Variants of a minibinder against a DUF1788 domain-containing protein

The target was a DUF1788 domain-containing protein from Salinibacter.

Target sequence: MLDDLFPILADPDFQKPGSGLMSFPAYVYVYPPDEEYAFREALPQLQERLRRPNVGQNSLAVNIYDALVEHLEEKTLGGRPLLDRILEQEEQDPEKVDRQVKRHARSEEFVEQVASRFSAFAQEEGGLDRSYVFVHGWGEVHPYLRASQFLDLMEPHLRGYKVVLFYPGTYDNGEFRLFGELSSGNVYRASCLNERLEA

Starting binder sequence: SSFKLFLEIVQAGKEIDPEEYLKLLIEYLEMIIKAAEEVDENDKDKIEEIKFMKTLFVIFIQRYLYLLKKIAEENQ

Structure prediction before any mutation:
Amino acid sequence: MLDDLFPILADPDFQKPGSGLMSFPAYVYVYPPDEEYAFREALPQLQERLRRPNVGQNSLAVNIYDALVEHLEEKTLGGRPLLDRILEQEEQDPEKVDRQVKRHARSEEFVEQVASRFSAFAQEEGGLDRSYVFVHGWGEVHPYLRASQFLDLMEPHLRGYKVVLFYPGTYDNGEFRLFGELSSGNVYRASCLNERLEA
Amino acid sequence: SSFKLFLEIVQAGKEIDPEEYLKLLIEYLEMIIKAAEEVDENDKDKIEEIKFMKTLFVIFIQRYLYLLKKIAEENQ
Repeated sequence: MLDDLFPILADPDFQKPGSGLMSFPAYVYVYPPDEEYAFREALPQLQERLRRPNVGQNSLAVNIYDALVEHLEEKTLGGRPLLDRILEQEEQDPEKVDRQVKRHARSEEFVEQVASRFSAFAQEEGGLDRSYVFVHGWGEVHPYLRASQFLDLMEPHLRGYKVVLFYPGTYDNGEFRLFGELSSGNVYRASCLNERLEA
Repeated sequence: SSFKLFLEIVQAGKEIDPEEYLKLLIEYLEMIIKAAEEVDENDKDKIEEIKFMKTLFVIFIQRYLYLLKKIAEENQ
């Protein structure tokens, strides 16, 4: 799995910066939802292949749902992790908890934390033009944050490295469908890498 | 709707503990059934939420079966 993606990401012409504009460097790769576990096993293997000296590309893999949970755990309110407060409230008011998690997932604070992690990785690994950021977990995070919302929020924070969203679903006429069933809006600033695959 | 249960399911799937994972999936299914019995047929937003939950449940079941297959292969 992901073997068709490696030649695209390893291509020196693809690795080059865009047309000289500070364009939004985001891409989407879709995969079958029932292959989620196989995808998660394949992603580290793709990262290792890209790191080999003949390709020389470094990558950070981020599960965006895990990133959200980590944010809620790290943020404190009254000296306690926010995650703990949210979990305590859920039995009494689950709809309030849902709204709170959505609010935090879509907040500037969360987006800035994620963006800082991407930038720190790219600087540490020897340059923006040698770094990929792979973002997955769109199934788990869907109730709280859609991929289109993430890209809108992240646009002012992205800095030259390439972002690939690994999306469990289908792509048809520019519309992504989560799990093949749920329309999750258009991703108008990202390019679909599956369209680069030769027949 | 249940942030805690969803968080526990995701975490259990990482730890390759199929008995705990299955227990959590049964709780999730019970939540789906209750929501479907109580939903107003004219509430389109709630109907779509239930559809997402059902779809996600099928994916969790496929993930559970994949974990069982991996364990069986490793025991050969």

All structures and changes in binding were predicted by a computational model, and none was measured.

The first variant carried F3W, in helix 1 of the binder, and was less likely to bind, by the model, than its parent, the starting design. F3 had nestled among target residues L83, I86, L87, V97, V101 and Y144, with a backbone hydrogen bond to E90. The variant could not be placed reliably, so its contacts were unknown, although tryptophan may have been too large for this hydrophobic pocket. The edit was dropped.

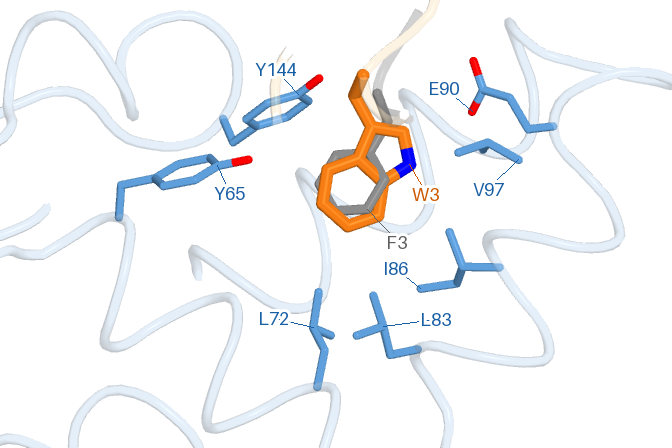
F3W near target residues L83, I86, V97 and Y144, with the old side chain in gray, the new one in orange and target residues in blue. These views use one predicted model apiece and draw its polar contacts as dashes; the description keeps to bonds found in a majority of the models.

Combining F3M with L7W left predicted binding about the same. M3 retained the target's V97, V101 and Y144 but lost L83, I86 and L87. One turn along the helix, W7 kept leucine's contact with target V69 and exchanged Y65 for L87. The larger ring may have covered some of what methionine vacated, but the two effects were not separated. The parent was unchanged.

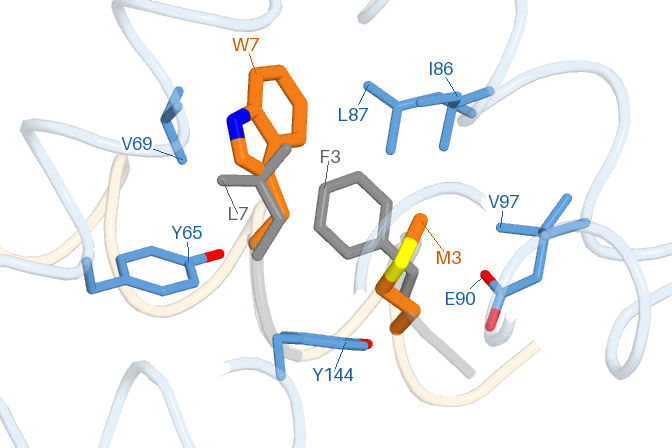
F3M and L7W with target residues Y65, V69, L87, V97 and Y144.

R63G, in helix 3, produced a large predicted gain. Arginine had formed a salt bridge with target E140 but also lay near the like charge of target R40. Glycine only grazed the target's Y37, and binder I59 gained a contact with target E36. Relief from crowding, and perhaps from repulsion, apparently outweighed the lost salt bridge. This variant became the parent.

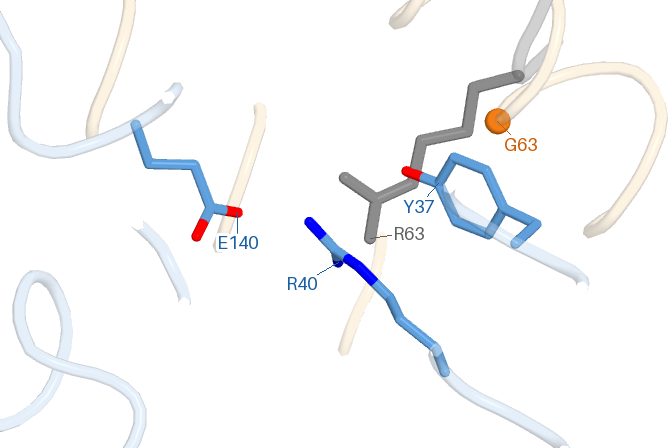
R63G with target residues Y37, R40 and E140.

With F52Y, also in helix 3, the modelled interaction became stronger. The ring still lay against target H142, P143, L178, F179 and L182, while the new residue added a hydrogen bond to the backbone of target G139. The hydroxyl probably supplied a polar anchor without disturbing the aromatic packing. The edit was carried forward alongside R63G.

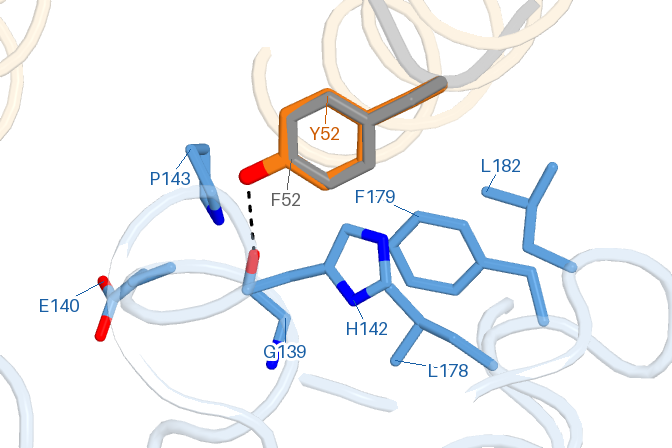
F52Y among target residues G139, H142, P143, L178, F179 and L182.

G63A made the binder far less likely to bind, by the model. The added methyl group pressed against target Y37, which glycine had only brushed. Binder Y66 and K70 gained polar contacts with target E41, while L7 in the binder's first helix lost target L83. Since both alanine and arginine fared much worse than glycine, any side chain here may have hindered close seating of the helix. The parent kept G63.

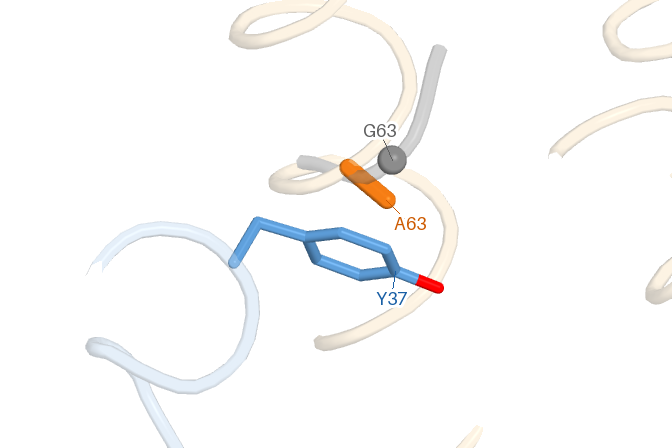
G63A beside target residue Y37.

L7Y on its own made no appreciable difference to the prediction. Tyrosine met the same target residues as leucine did in the parent, V69, L83 and L87, suggesting that this hydrophobic patch had room for a ring but gained little from it. The variant was not adopted.

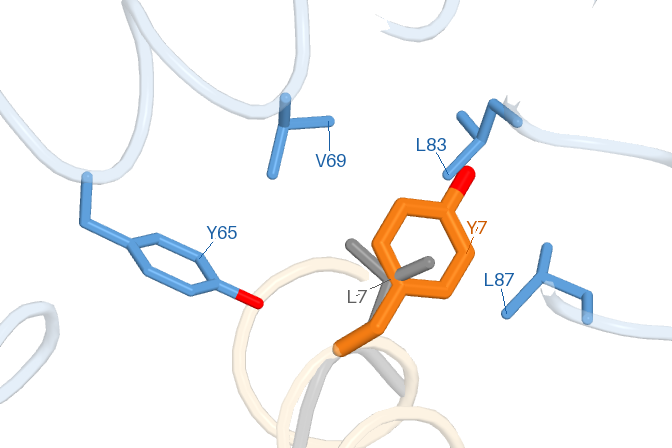
L7Y with target residues Y65, V69, L83 and L87.

The helix 3 edit I59R was expected to hurt binding. Arginine still reached target P33 and F179 but lost E36, and formed no salt bridge despite the acidic residues nearby. Binder Y52 also lost target F179 and binder L7 lost target L83, although a hydrogen bond appeared between binder Y66 and target E41. A compact hydrophobic side chain seemed better suited to the proline and phenylalanine rings, and I59 was retained.

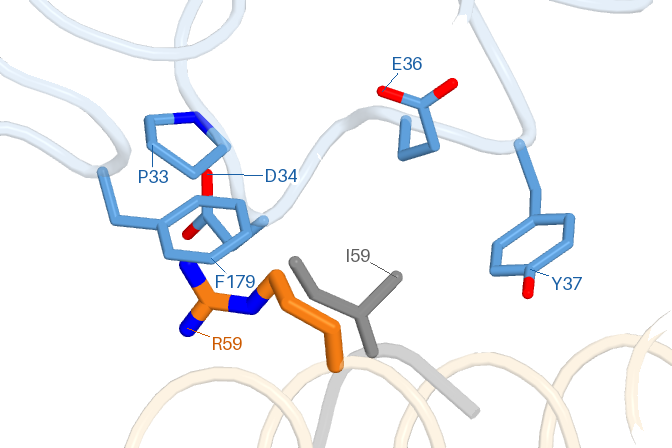
I59R with target residues P33, D34, E36, Y37 and F179.

Together, F3R and E48N gave a predicted loss. R3 formed salt bridges with target E90 and D98 and a hydrogen bond with Y144, but gave up L83, I86, L87 and V101. The adjacent binder residue K4 lost its hold on target L87 and E90. In helix 3, N48 touched target L182 just as glutamate had. Lost hydrophobic packing at position 3 was the likelier cause, though neither edit was tested alone. Both were discarded.

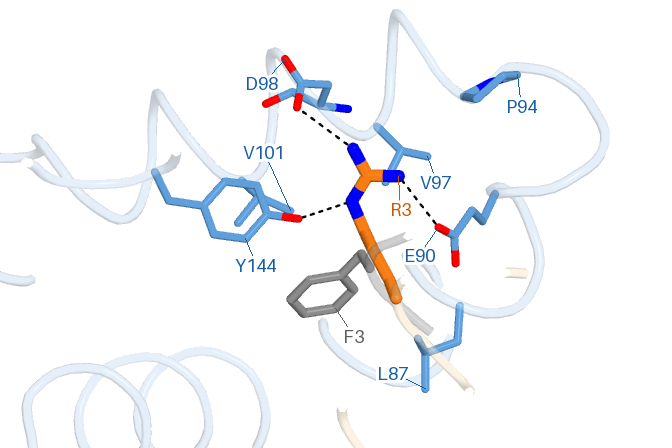
F3R with target residues L87, E90, V97, D98 and Y144.

F3Y weakened the modelled interaction sharply. Tyrosine preserved most of the phenylalanine contacts, losing only target V97, and binder S2 gained a backbone hydrogen bond to target E90. These small shifts did not account for so large an effect. One possibility was the cost of burying a hydroxyl in a hydrophobic pocket without a partner. F3 stayed in the parent.

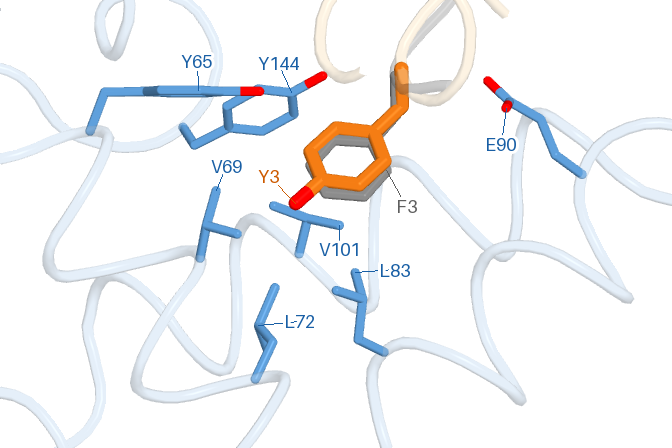
F3Y among target residues Y65, V69, L72, L83, V101 and Y144.

The S2F variant was about as likely to bind as the parent, by the model. Both serine and phenylalanine merely skimmed target E90 from the binder's N-terminal loop, so the ring apparently found no surface to rest on. The edit was set aside.

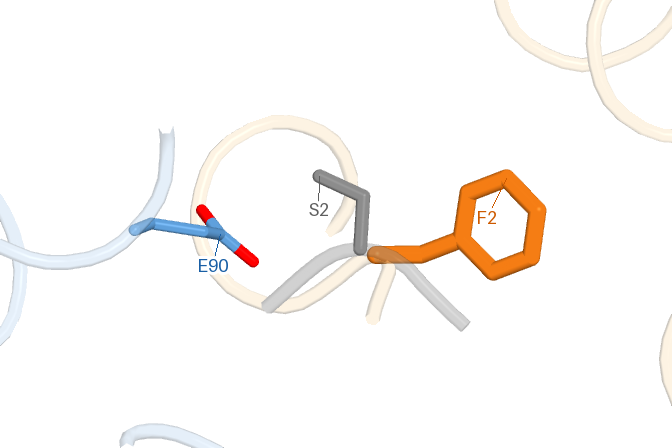
S2F beside target residue E90.

Pairing E48D with Y52E in helix 3 led to a large predicted loss. The shorter D48 no longer reached target L182. E52 kept only L182, forfeiting the hydrogen bond to target G139 and the packing against H142, P143, L178 and F179. Binder I59 also lost target E36. Placing a charge in a site that had held an aromatic ring plausibly did most of the damage, but a share from E48D could not be excluded. Neither edit was kept.

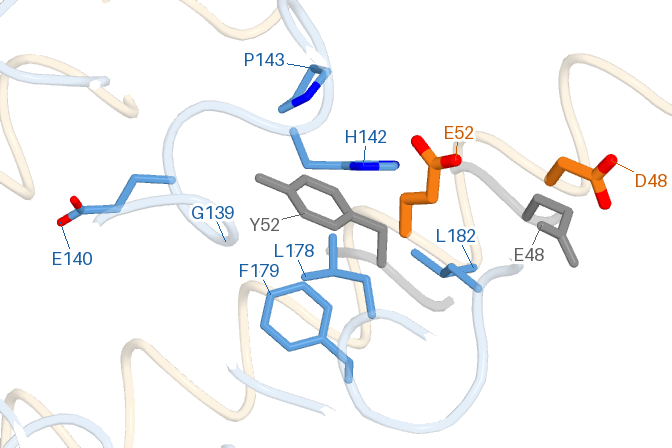
Y52E and E48D with target residues G139, H142, P143, F179 and L182.

When F6M was combined with L7Y in helix 1, the binder was more likely to bind, by the model. M6 touched target Y65 and E140, as phenylalanine had. Y7 retained target V69, L83 and L87 and added a backbone hydrogen bond with Y65, while binder F3 now reached target L72. Because L7Y alone had been neutral in the same parent, the gain appeared to require F6M, either by itself or in concert with tyrosine. Flexible methionine may have let its neighbors settle more closely. This variant became the parent.

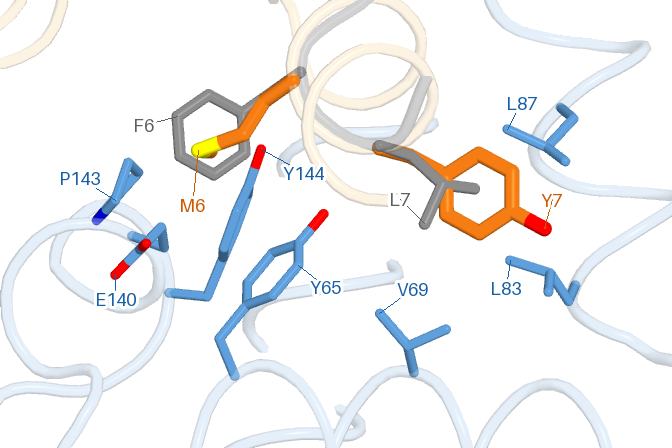
F6M and L7Y with target residues Y65, V69, L83, L87 and E140.

S2L with T55W was expected neither to help nor to hurt. In helix 3, T55 had contacted only target F179, whereas W55 also reached P33 and E181 and hydrogen-bonded to the latter. Binder L2 made a backbone hydrogen bond to target E90. Other contacts appeared nearby, but binder I59 lost target P33, so tryptophan may partly have displaced existing packing. The added contacts brought no net predicted benefit, and the parent stood.

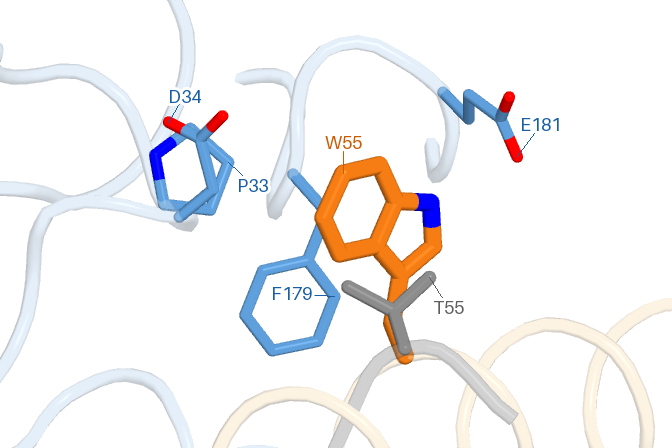
T55W with target residues P33, D34, F179 and E181.

After Y66F, the modelled interaction was essentially unchanged. Either ring, projecting from helix 3, lay against target Y37 and E41, which suggested that the hydroxyl contributed little at this position. The parent retained tyrosine.

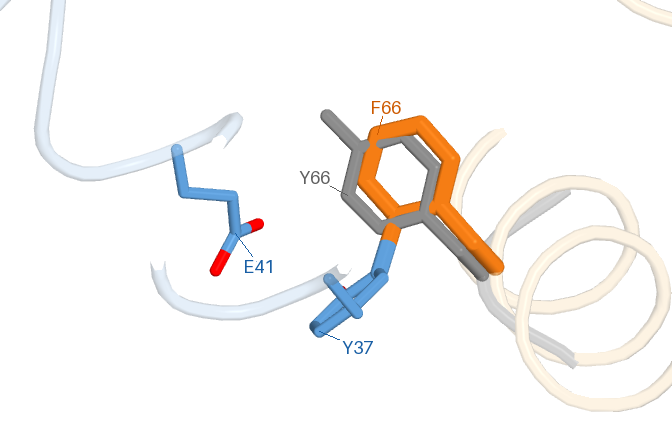
Y66F with target residues Y37 and E41.

A variant carrying M6V and N42D showed neither a predicted gain nor a loss. V6 kept target Y65 but lost E140, while binder S1 and K4 picked up contacts with target E90. Binder position 42, in a loop, had no persistent contact with the target before or after the edit. Methionine thus did not seem uniquely required at position 6. The edits were not carried forward.

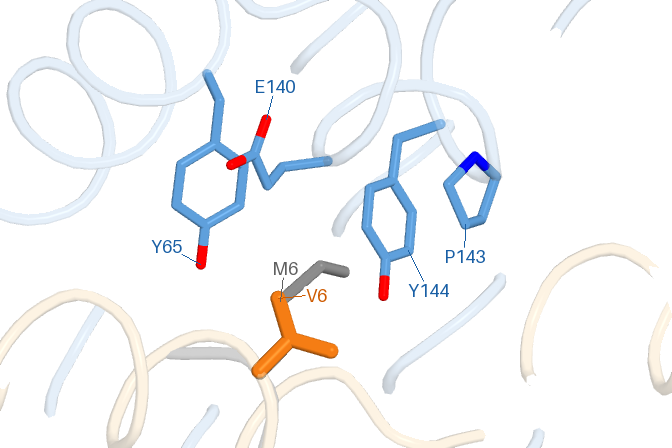
M6V with target residues Y65, E140, P143 and Y144.

The best design in the series carried F6M, L7Y, F52Y and R63G. By the model, it was far more likely to bind than the starting design, and its interface was predicted with confidence.

Final binder sequence: SSFKLMYEIVQAGKEIDPEEYLKLLIEYLEMIIKAAEEVDENDKDKIEEIKYMKTLFVIFIQGYLYLLKKIAEENQ

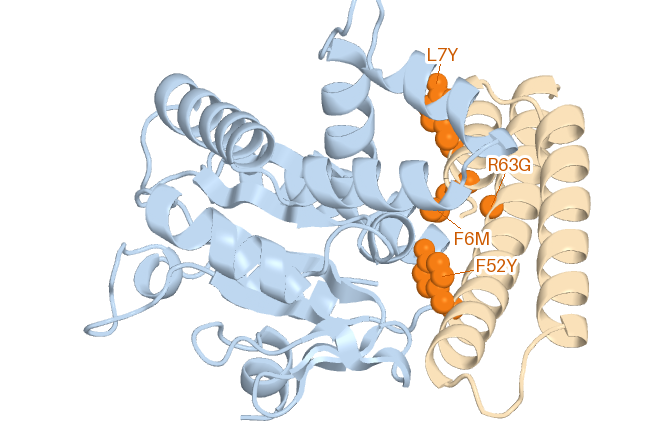
The whole final complex, with the target in pale blue, the binder in pale orange and the side chains that differ from the start as orange spheres.

Overall, the predictions favored a binder anchored by aromatic residues on two helices. On helix 1, they favored phenylalanine at position 3, in the target pocket formed by L72, L83, I86, L87, V101 and Y144. Beside it, they preferred a nonaromatic hydrophobic residue at position 6 paired with tyrosine at position 7, while binder K14 maintained a salt bridge with target D66. On helix 3, they favored tyrosine at position 52 to reach the backbone of target G139, a hydrophobic residue such as isoleucine at position 59 against target P33 and F179, and glycine at position 63 opposite target Y37. Tyrosine and phenylalanine served equally at binder position 66, and extra bulk at positions 2 and 55 offered no evident advantage. The predictions argued against enlarging the ring or adding polarity at position 3, placing charge at positions 52 or 59, and putting even a methyl group at position 63.